# Side-chain changes in a nanobody designed against ferrous iron transport protein A

Ferrous iron transport protein A, here from Myxococcia, is a small protein associated with bacterial iron uptake. The site considered spans several β-strands, their neighbouring loops, part of a helix and both ends of the chain. All structures and binding effects described here are predicted by computation rather than measured.

Target sequence: MPSASDSSAPTVALDSLRAGERAVIATVEAEGALAQRLADLGFLPGTPISLLRRAPLGDPISFWLRGCELCLRGREARTVRVLRS

Starting nanobody sequence: EVQLVESGGGLVQAGGSLRLSCAASGFTIRNSFPTWYRQAPGKEREWVAAINAEGSAFYADSVKGRFTISRDNSKNTVYLQMNSLKPEDTAVYYCNVMHYRGVKIVNNYWGQGTQVTVSS

Predicted structure:
């Protein structure tokens, strides 16, 4: 039975990528000020992103997006759903 | 009145090609993020290819080099050219079109699917 659900088929949270992994932003589940900040930074659906590295304790996490290196906290990154290759 | 209709599926021998179409009506595909998914019996649905509003294409590793996604905004249609088909590509293929405002998806439309069967 084909699914007509609103949930995306298999996307993953951005903070689940390994170092060096590339993905494409599918949705942003953040609300309020975080959603606005992610929009201002260019976290738009269809935008390529890659995880560069994690700090030694796993947080914060560096990403490559739109020609820039950006850091997000893990809790912020997990609000971003991506299509992983 | 909003519809996505997939077509172009069928039975093909391994090594063959098919071209899938996803025609939208009742809305425009401009400024959308179309994605093809597939689902084989007993397996989870998986993404296959996606194309953003700017025309950049992205592929799952399993289909890179064999499949090509494209869009024609004037015909309101998304395509998936599938070359060098393998039996493991056998699945129902679904077209998904997402519209967004800022970072949020505001509409998420699915087609009913088209069957692709690749015989050895």

Numbering runs sequentially along each chain, without an antibody scheme, and all mutations are in the binder. Initially, its F33, N52 and F58, from CDR1 and CDR2, cover a patch formed by target V24, G46, P48 and L83. CDR3 lies along target T27 to A30 and reaches A39 and P45, while the framework meets the target's terminal segments. Each mutant is compared with its parent, the best design so far.

## 1. V103I, I105A and N108W

Together, V103I, I105A and N108W in CDR3 are predicted to strengthen binding. V103 touches target V28 and A39; the larger isoleucine also reaches L38, L44 and P45 and forms a backbone-to-backbone hydrogen bond with V28. A105 keeps its predecessor's contact with target T27 and adds a backbone hydrogen bond. Whereas N108 only grazes target D6, tryptophan lies across S7, S8 and A9. Binder Y100 also gains a hydrogen bond to the backbone of target A26 and contact with T27.

Fuller burial of nonpolar surface probably helps, although the individual contributions cannot be separated. This mutant becomes the parent.

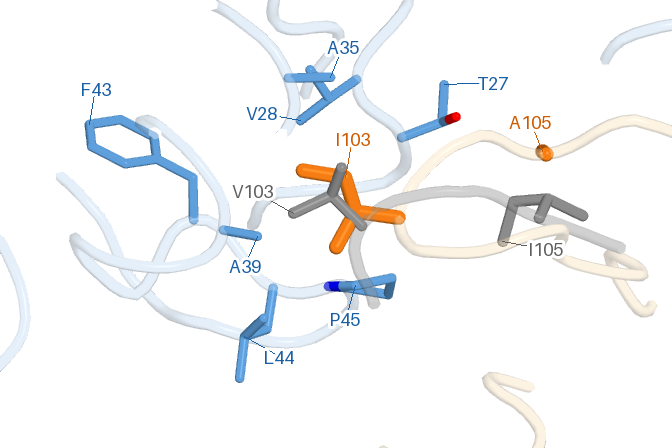
V103I and I105A beside target T27, V28, A39 and L44, with old side chains gray, new ones orange and target residues blue. Here and below, any dashes link polar atoms that lie close in one sampled model; a bond that most other predictions lack is treated as absent in the text.

## 2. F33M, Y100V and I103L

The mutant carrying F33M, Y100V and I103L ranks far lower. In the parent, F33 rests on target V24, G46 and L83, Y100 on T27 and P45, and I103 in the hydrophobic pocket around L44. Removing two rings and shifting a side-chain branch may spoil the fit despite preserving hydrophobicity, but the mutant cannot be placed reliably on the target.

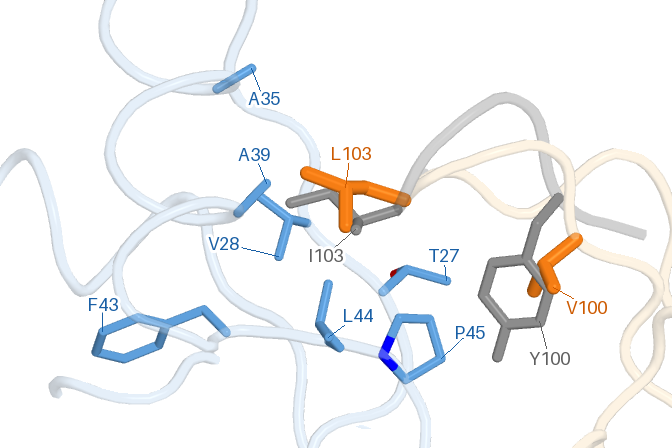
I103L and Y100V near target T27, V28, L44 and P45.

## 3. Y100G, I103R and N107Y

With Y100G, I103R and N107Y, the modelled interaction gets much weaker. Glycine removes the ring covering target P45, and arginine brings charge to a position with nonpolar surroundings; N107 has no stable contact to lose. The first two changes are plausible causes, though no dependable binding geometry emerges.

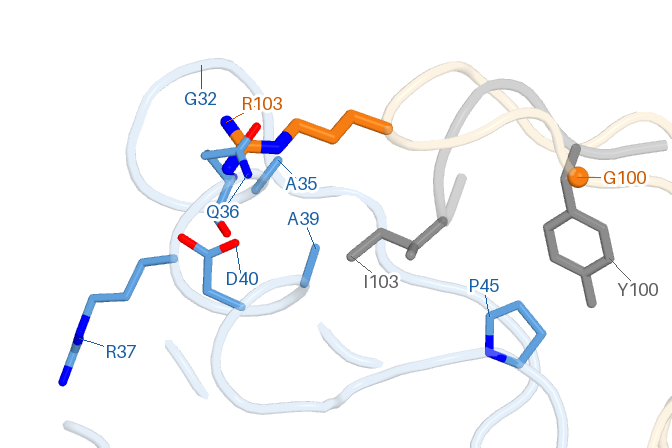
I103R and Y100G superimposed on the parent's pose, near target A35, A39, D40 and P45.

## 4. F58L

On its own, F58L is predicted to weaken binding. This CDR2 phenylalanine spans target V24 and P48, whereas leucine keeps V24 but exchanges P48 for G46. Elsewhere, binder F33 leaves target V24, and binder Y100 loses its hold on target A26 and T27, although new contacts form with target P45 and A35. The broad ring may seat the whole binder better than leucine does.

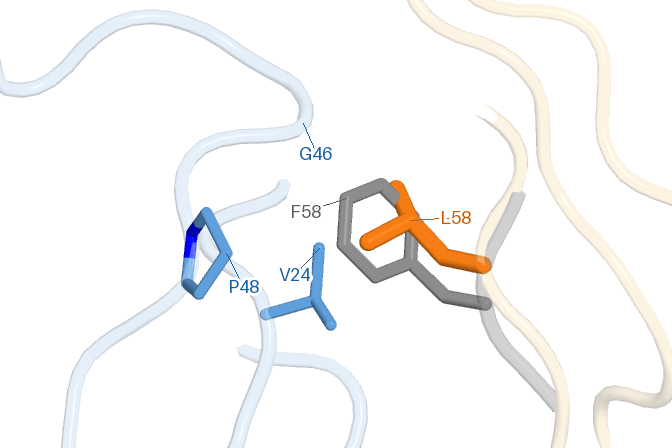
F58L beside target V24, G46 and P48.

## 5. F33Q, Y100G and N107R

Combining F33Q, Y100G and N107R is predicted to be severely damaging. Glutamine puts a polar amide where phenylalanine meets target V24 and L83, while glycine again strips away the tyrosine ring. Lost hydrophobic packing is a reasonable inference, but the mutant's placement is too uncertain to show its contacts, including any made by R107.

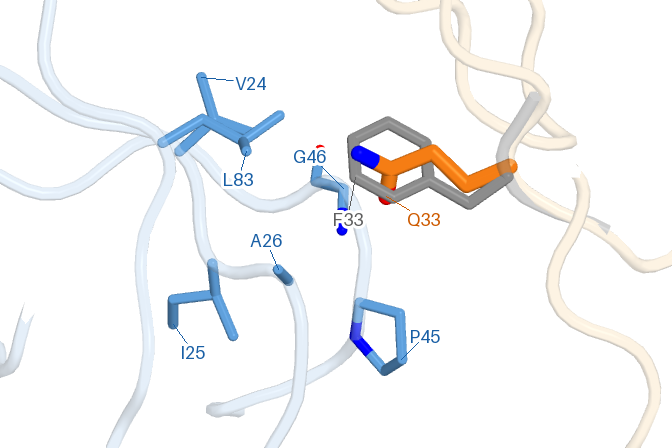
F33Q overlaid on the parent's pose, near target V24, G46 and L83.

## 6. N107K

The single mutation N107K makes the modelled interaction stronger. Neither asparagine nor lysine touches the target persistently, so the contacts do not explain the gain. K107 is carried forward into the new parent.

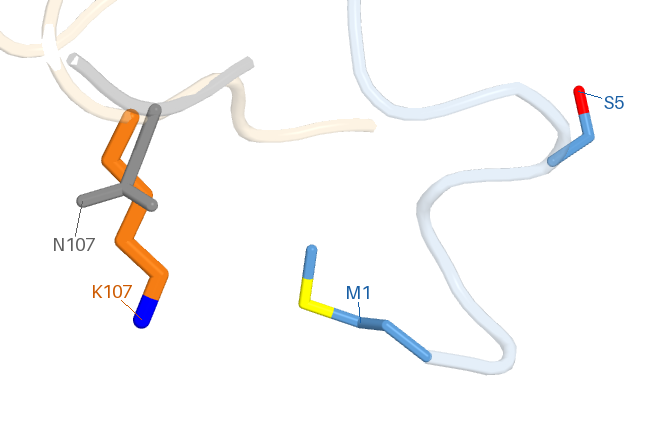
N107K with target M1 and S5.

## 7. T35I, F58L and I103L

T35I, F58L and I103L together rank far below the parent. T35 only brushes target L83, but F58 covers V24 and P48, and I103 occupies the pocket beside V28. No trustworthy arrangement is found for their replacements. F58L is already unfavorable alone, and the larger decline here suggests a further cost from one or both accompanying mutations.

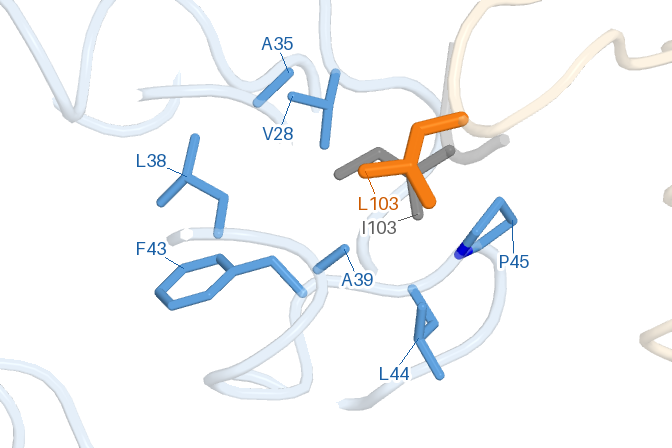
I103L among target V28, L38, A39, L44 and P45.

## 8. F33Y, F58W and Y59F

The aromatic exchanges F33Y, F58W and Y59F are predicted to weaken binding greatly. Both original phenylalanines lean on target V24, while Y59 scarcely reaches target S85. An added hydroxyl and a bulkier ring may crowd the shared patch, although the mutant's orientation remains unresolved.

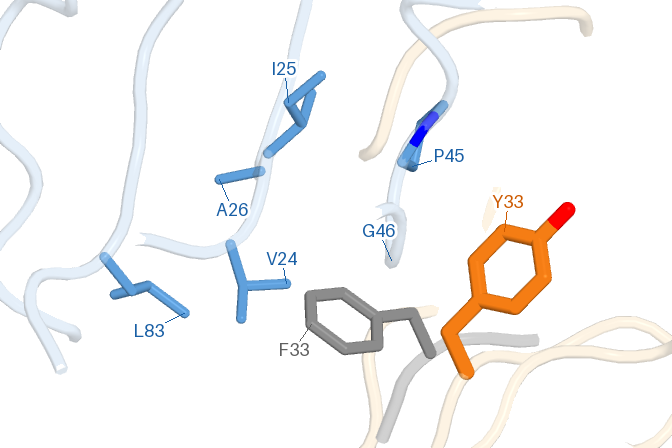
F33Y beside target V24, G46 and L83.

## 9. F33Q, K104M and W108N

Introducing F33Q, K104M and W108N leaves the modelled interaction far weaker. In the parent, K104 touches target V28 and forms a salt bridge with E31, which neutral methionine cannot reproduce. Smaller amides also replace the rings facing target V24 and S7 to A9. Any of these losses could matter, and there is no reliable complex to distinguish them.

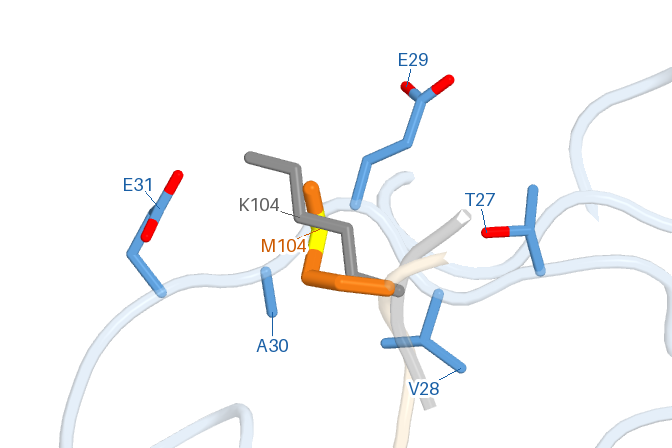
K104M placed on the parent's pose, near target V28, E29 and E31.

## 10. F33D, Y100F and K104R

A steep fall in rank follows F33D, Y100F and K104R. Phenylalanine retains the ring that meets target P45 in the parent, and arginine retains the charge that pairs with target E31. Aspartate is therefore the likeliest culprit, since burying it against target V24 and L83 would be costly, but the new contacts cannot be established.

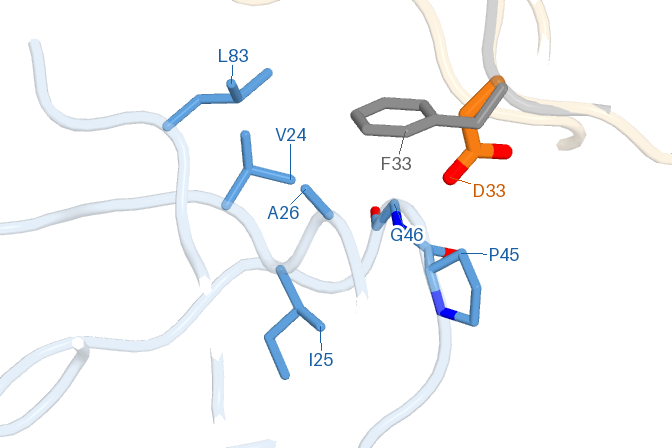
F33D superimposed on the parent's pose, beside target V24, G46 and L83.

## 11. F33D, T35F and N52P

F33D, T35F and N52P are jointly predicted to be highly damaging. Binder N52 normally hydrogen-bonds to the backbone of target G46, and proline has no donor to offer. The nanobody shifts to a different pose, with all three new residues against target W64, to which D33 also hydrogen-bonds. These contacts apparently compensate poorly for the original ones around target G46 and L83.

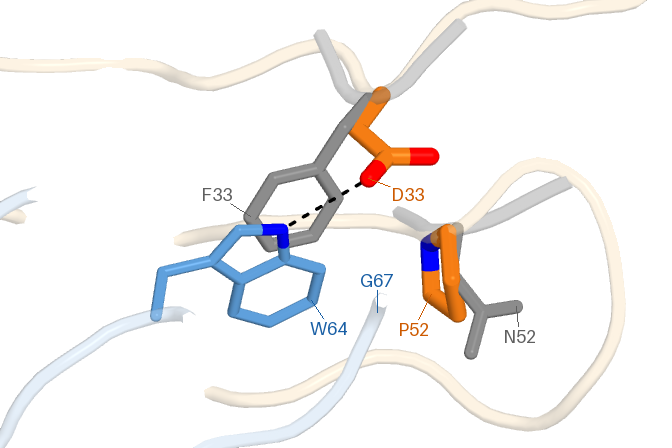
F33D and N52P near target W64 and G67, with the parent laid onto the new pose.

## 12. F33L, P34M and S56D

The combination of F33L, P34M and S56D ranks higher. Leucine remains nonpolar and keeps contact with target G46, but gives up V24 and L83. Binder W47 also loses its hydrogen bond to the backbone of target R84, and positions 34 and 56 make no lasting contact before or after. The contacts thus leave the gain unexplained, though they show that a ring at 33 is dispensable here. All three mutations pass into the parent.

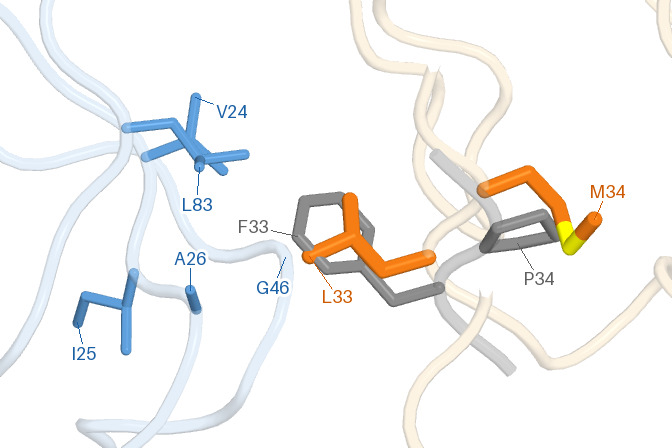
F33L and P34M near target V24, G46 and L83.

## 13. R30S, N31G and V106T

R30S, N31G and V106T are predicted to be tolerated, leaving the rank about the same. None of these positions engages the target steadily in either design, which may explain why changes in charge, flexibility and polarity matter so little. The parent is retained.

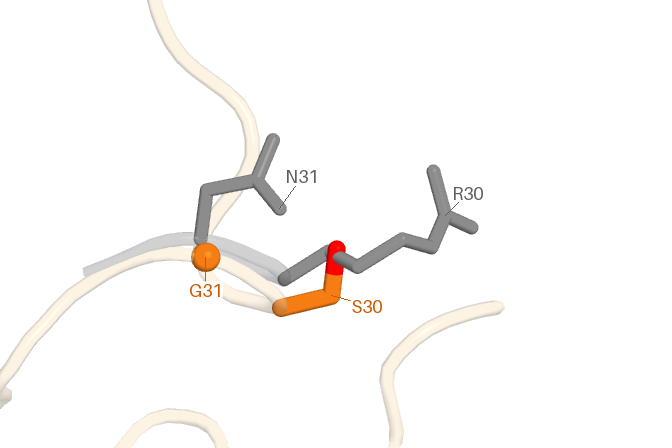
R30S and N31G, with no target residue close enough to draw.

## 14. M98G, A105L and W108H

After M98G, A105L and W108H, the modelled interaction is much weaker. Glycine forfeits the methionine's contact with target A26, and histidine keeps target A9 but loses S8. L105 makes the same contacts with target T27 as alanine. Binder Y100 now leans on target A26, but binder D61 and K104 lose target S85 and V28, respectively. Reduced packing and a looser CDR3 may both contribute.

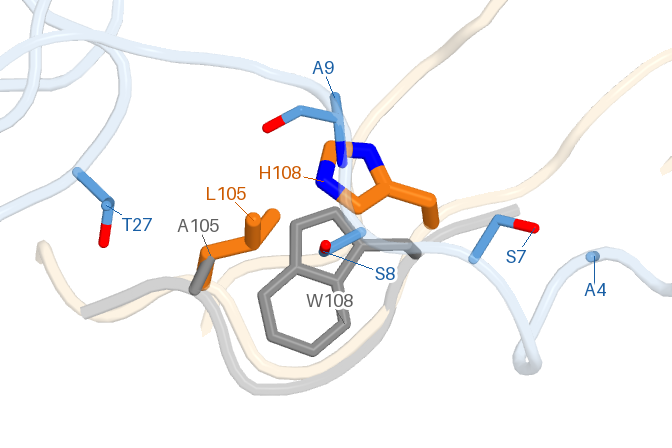
W108H and A105L with target S7, S8, A9 and T27.

## 15. A57T

Predicted binding is essentially unchanged by A57T. Neither alanine nor the larger, more polar threonine makes sustained contact from this CDR2 position, even though it adjoins binder F58. The mutation is not kept.

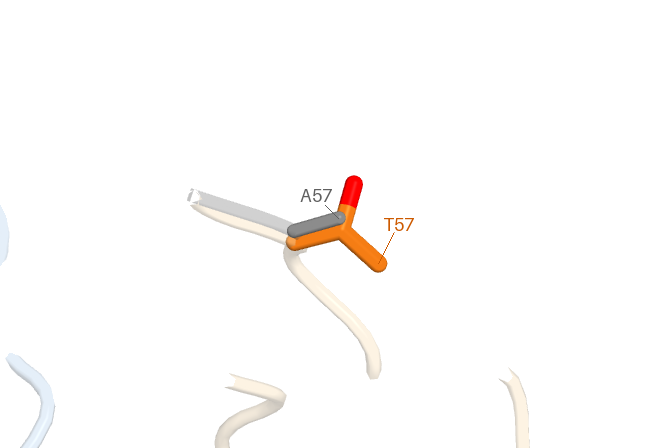
A57T, with no target residue near enough to show.

## 16. Y59F, Y100S and I103A

The mutant with Y59F, Y100S and I103A ranks lower than the parent. Position 59 stays marginal to target S85. Serine loses the tyrosine's interactions with target A26 and T27 and only skims P45. A103 keeps its contact and backbone bond with target V28 and adds a hydrogen bond to T27, but no longer reaches L38, A39, L44 or P45. Backbone pairing seems unable to make up for the missing side-chain packing.

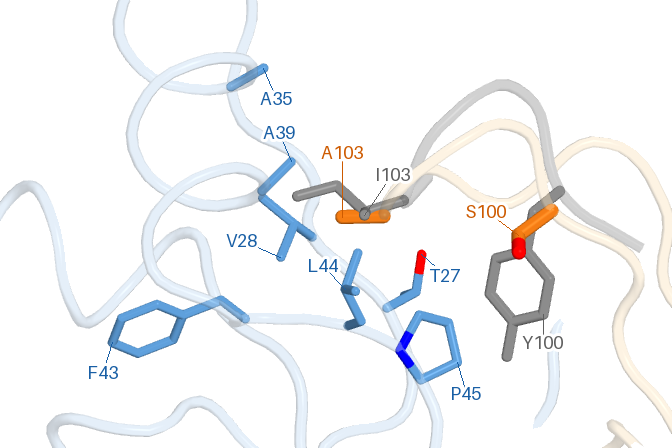
I103A and Y100S beside target T27, V28, A39, L44 and P45.

## The resulting design and the target's preferences

Mutant 12 is the best design overall, ranking far above the start with a confidently predicted interface. It carries F33L, P34M, S56D, V103I, I105A, N107K and N108W.

Final sequence: EVQLVESGGGLVQAGGSLRLSCAASGFTIRNSLMTWYRQAPGKEREWVAAINAEGDAFYADSVKGRFTISRDNSKNTVYLQMNSLKPEDTAVYYCNVMHYRGIKAVKWYWGQGTQVTVSS

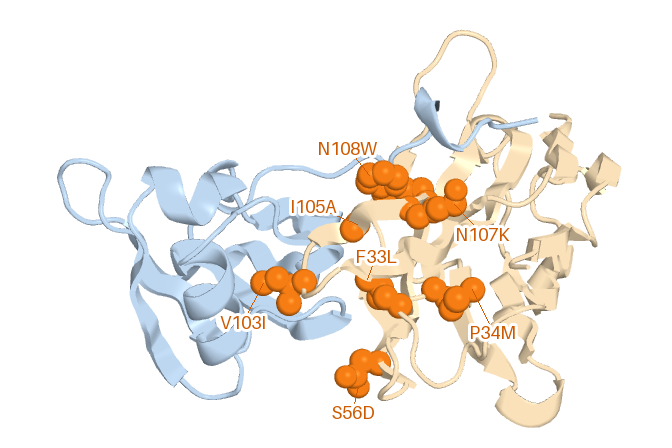
The final complex, with the target pale blue, the binder pale orange and side chains that differ from the start as orange spheres.

The predictions favor a CDR3 that hydrogen-bonds along the target strand from A26 to V28 while covering the nonpolar surface beside it. In the preferred arrangement, isoleucine at 103 fills the pocket lined by target V28, L38, A39, L44 and P45. M98, aromatic Y100 and small A105 lie along the strand, a positive charge at 104 faces target E31, and a broad ring at 108 covers target S8 and A9. Most of these preferences are inferred from combined mutations.

Single mutations support phenylalanine over leucine at 58, against target V24 and P48, and lysine over asparagine at 107, for reasons the contacts do not reveal. Nonpolar L33 and hydrogen-bonding N52 meet target G46, while the unmutated framework aromatics Y37, W47 and W110 hold the target's terminal segments.

Binder positions 30, 31, 57 and 106 accept the substitutions tried. The predictions disfavor combinations that put polar or charged groups at 33, shrink the side chains at 98, 100 or 108, or replace I103, even with its isomer leucine.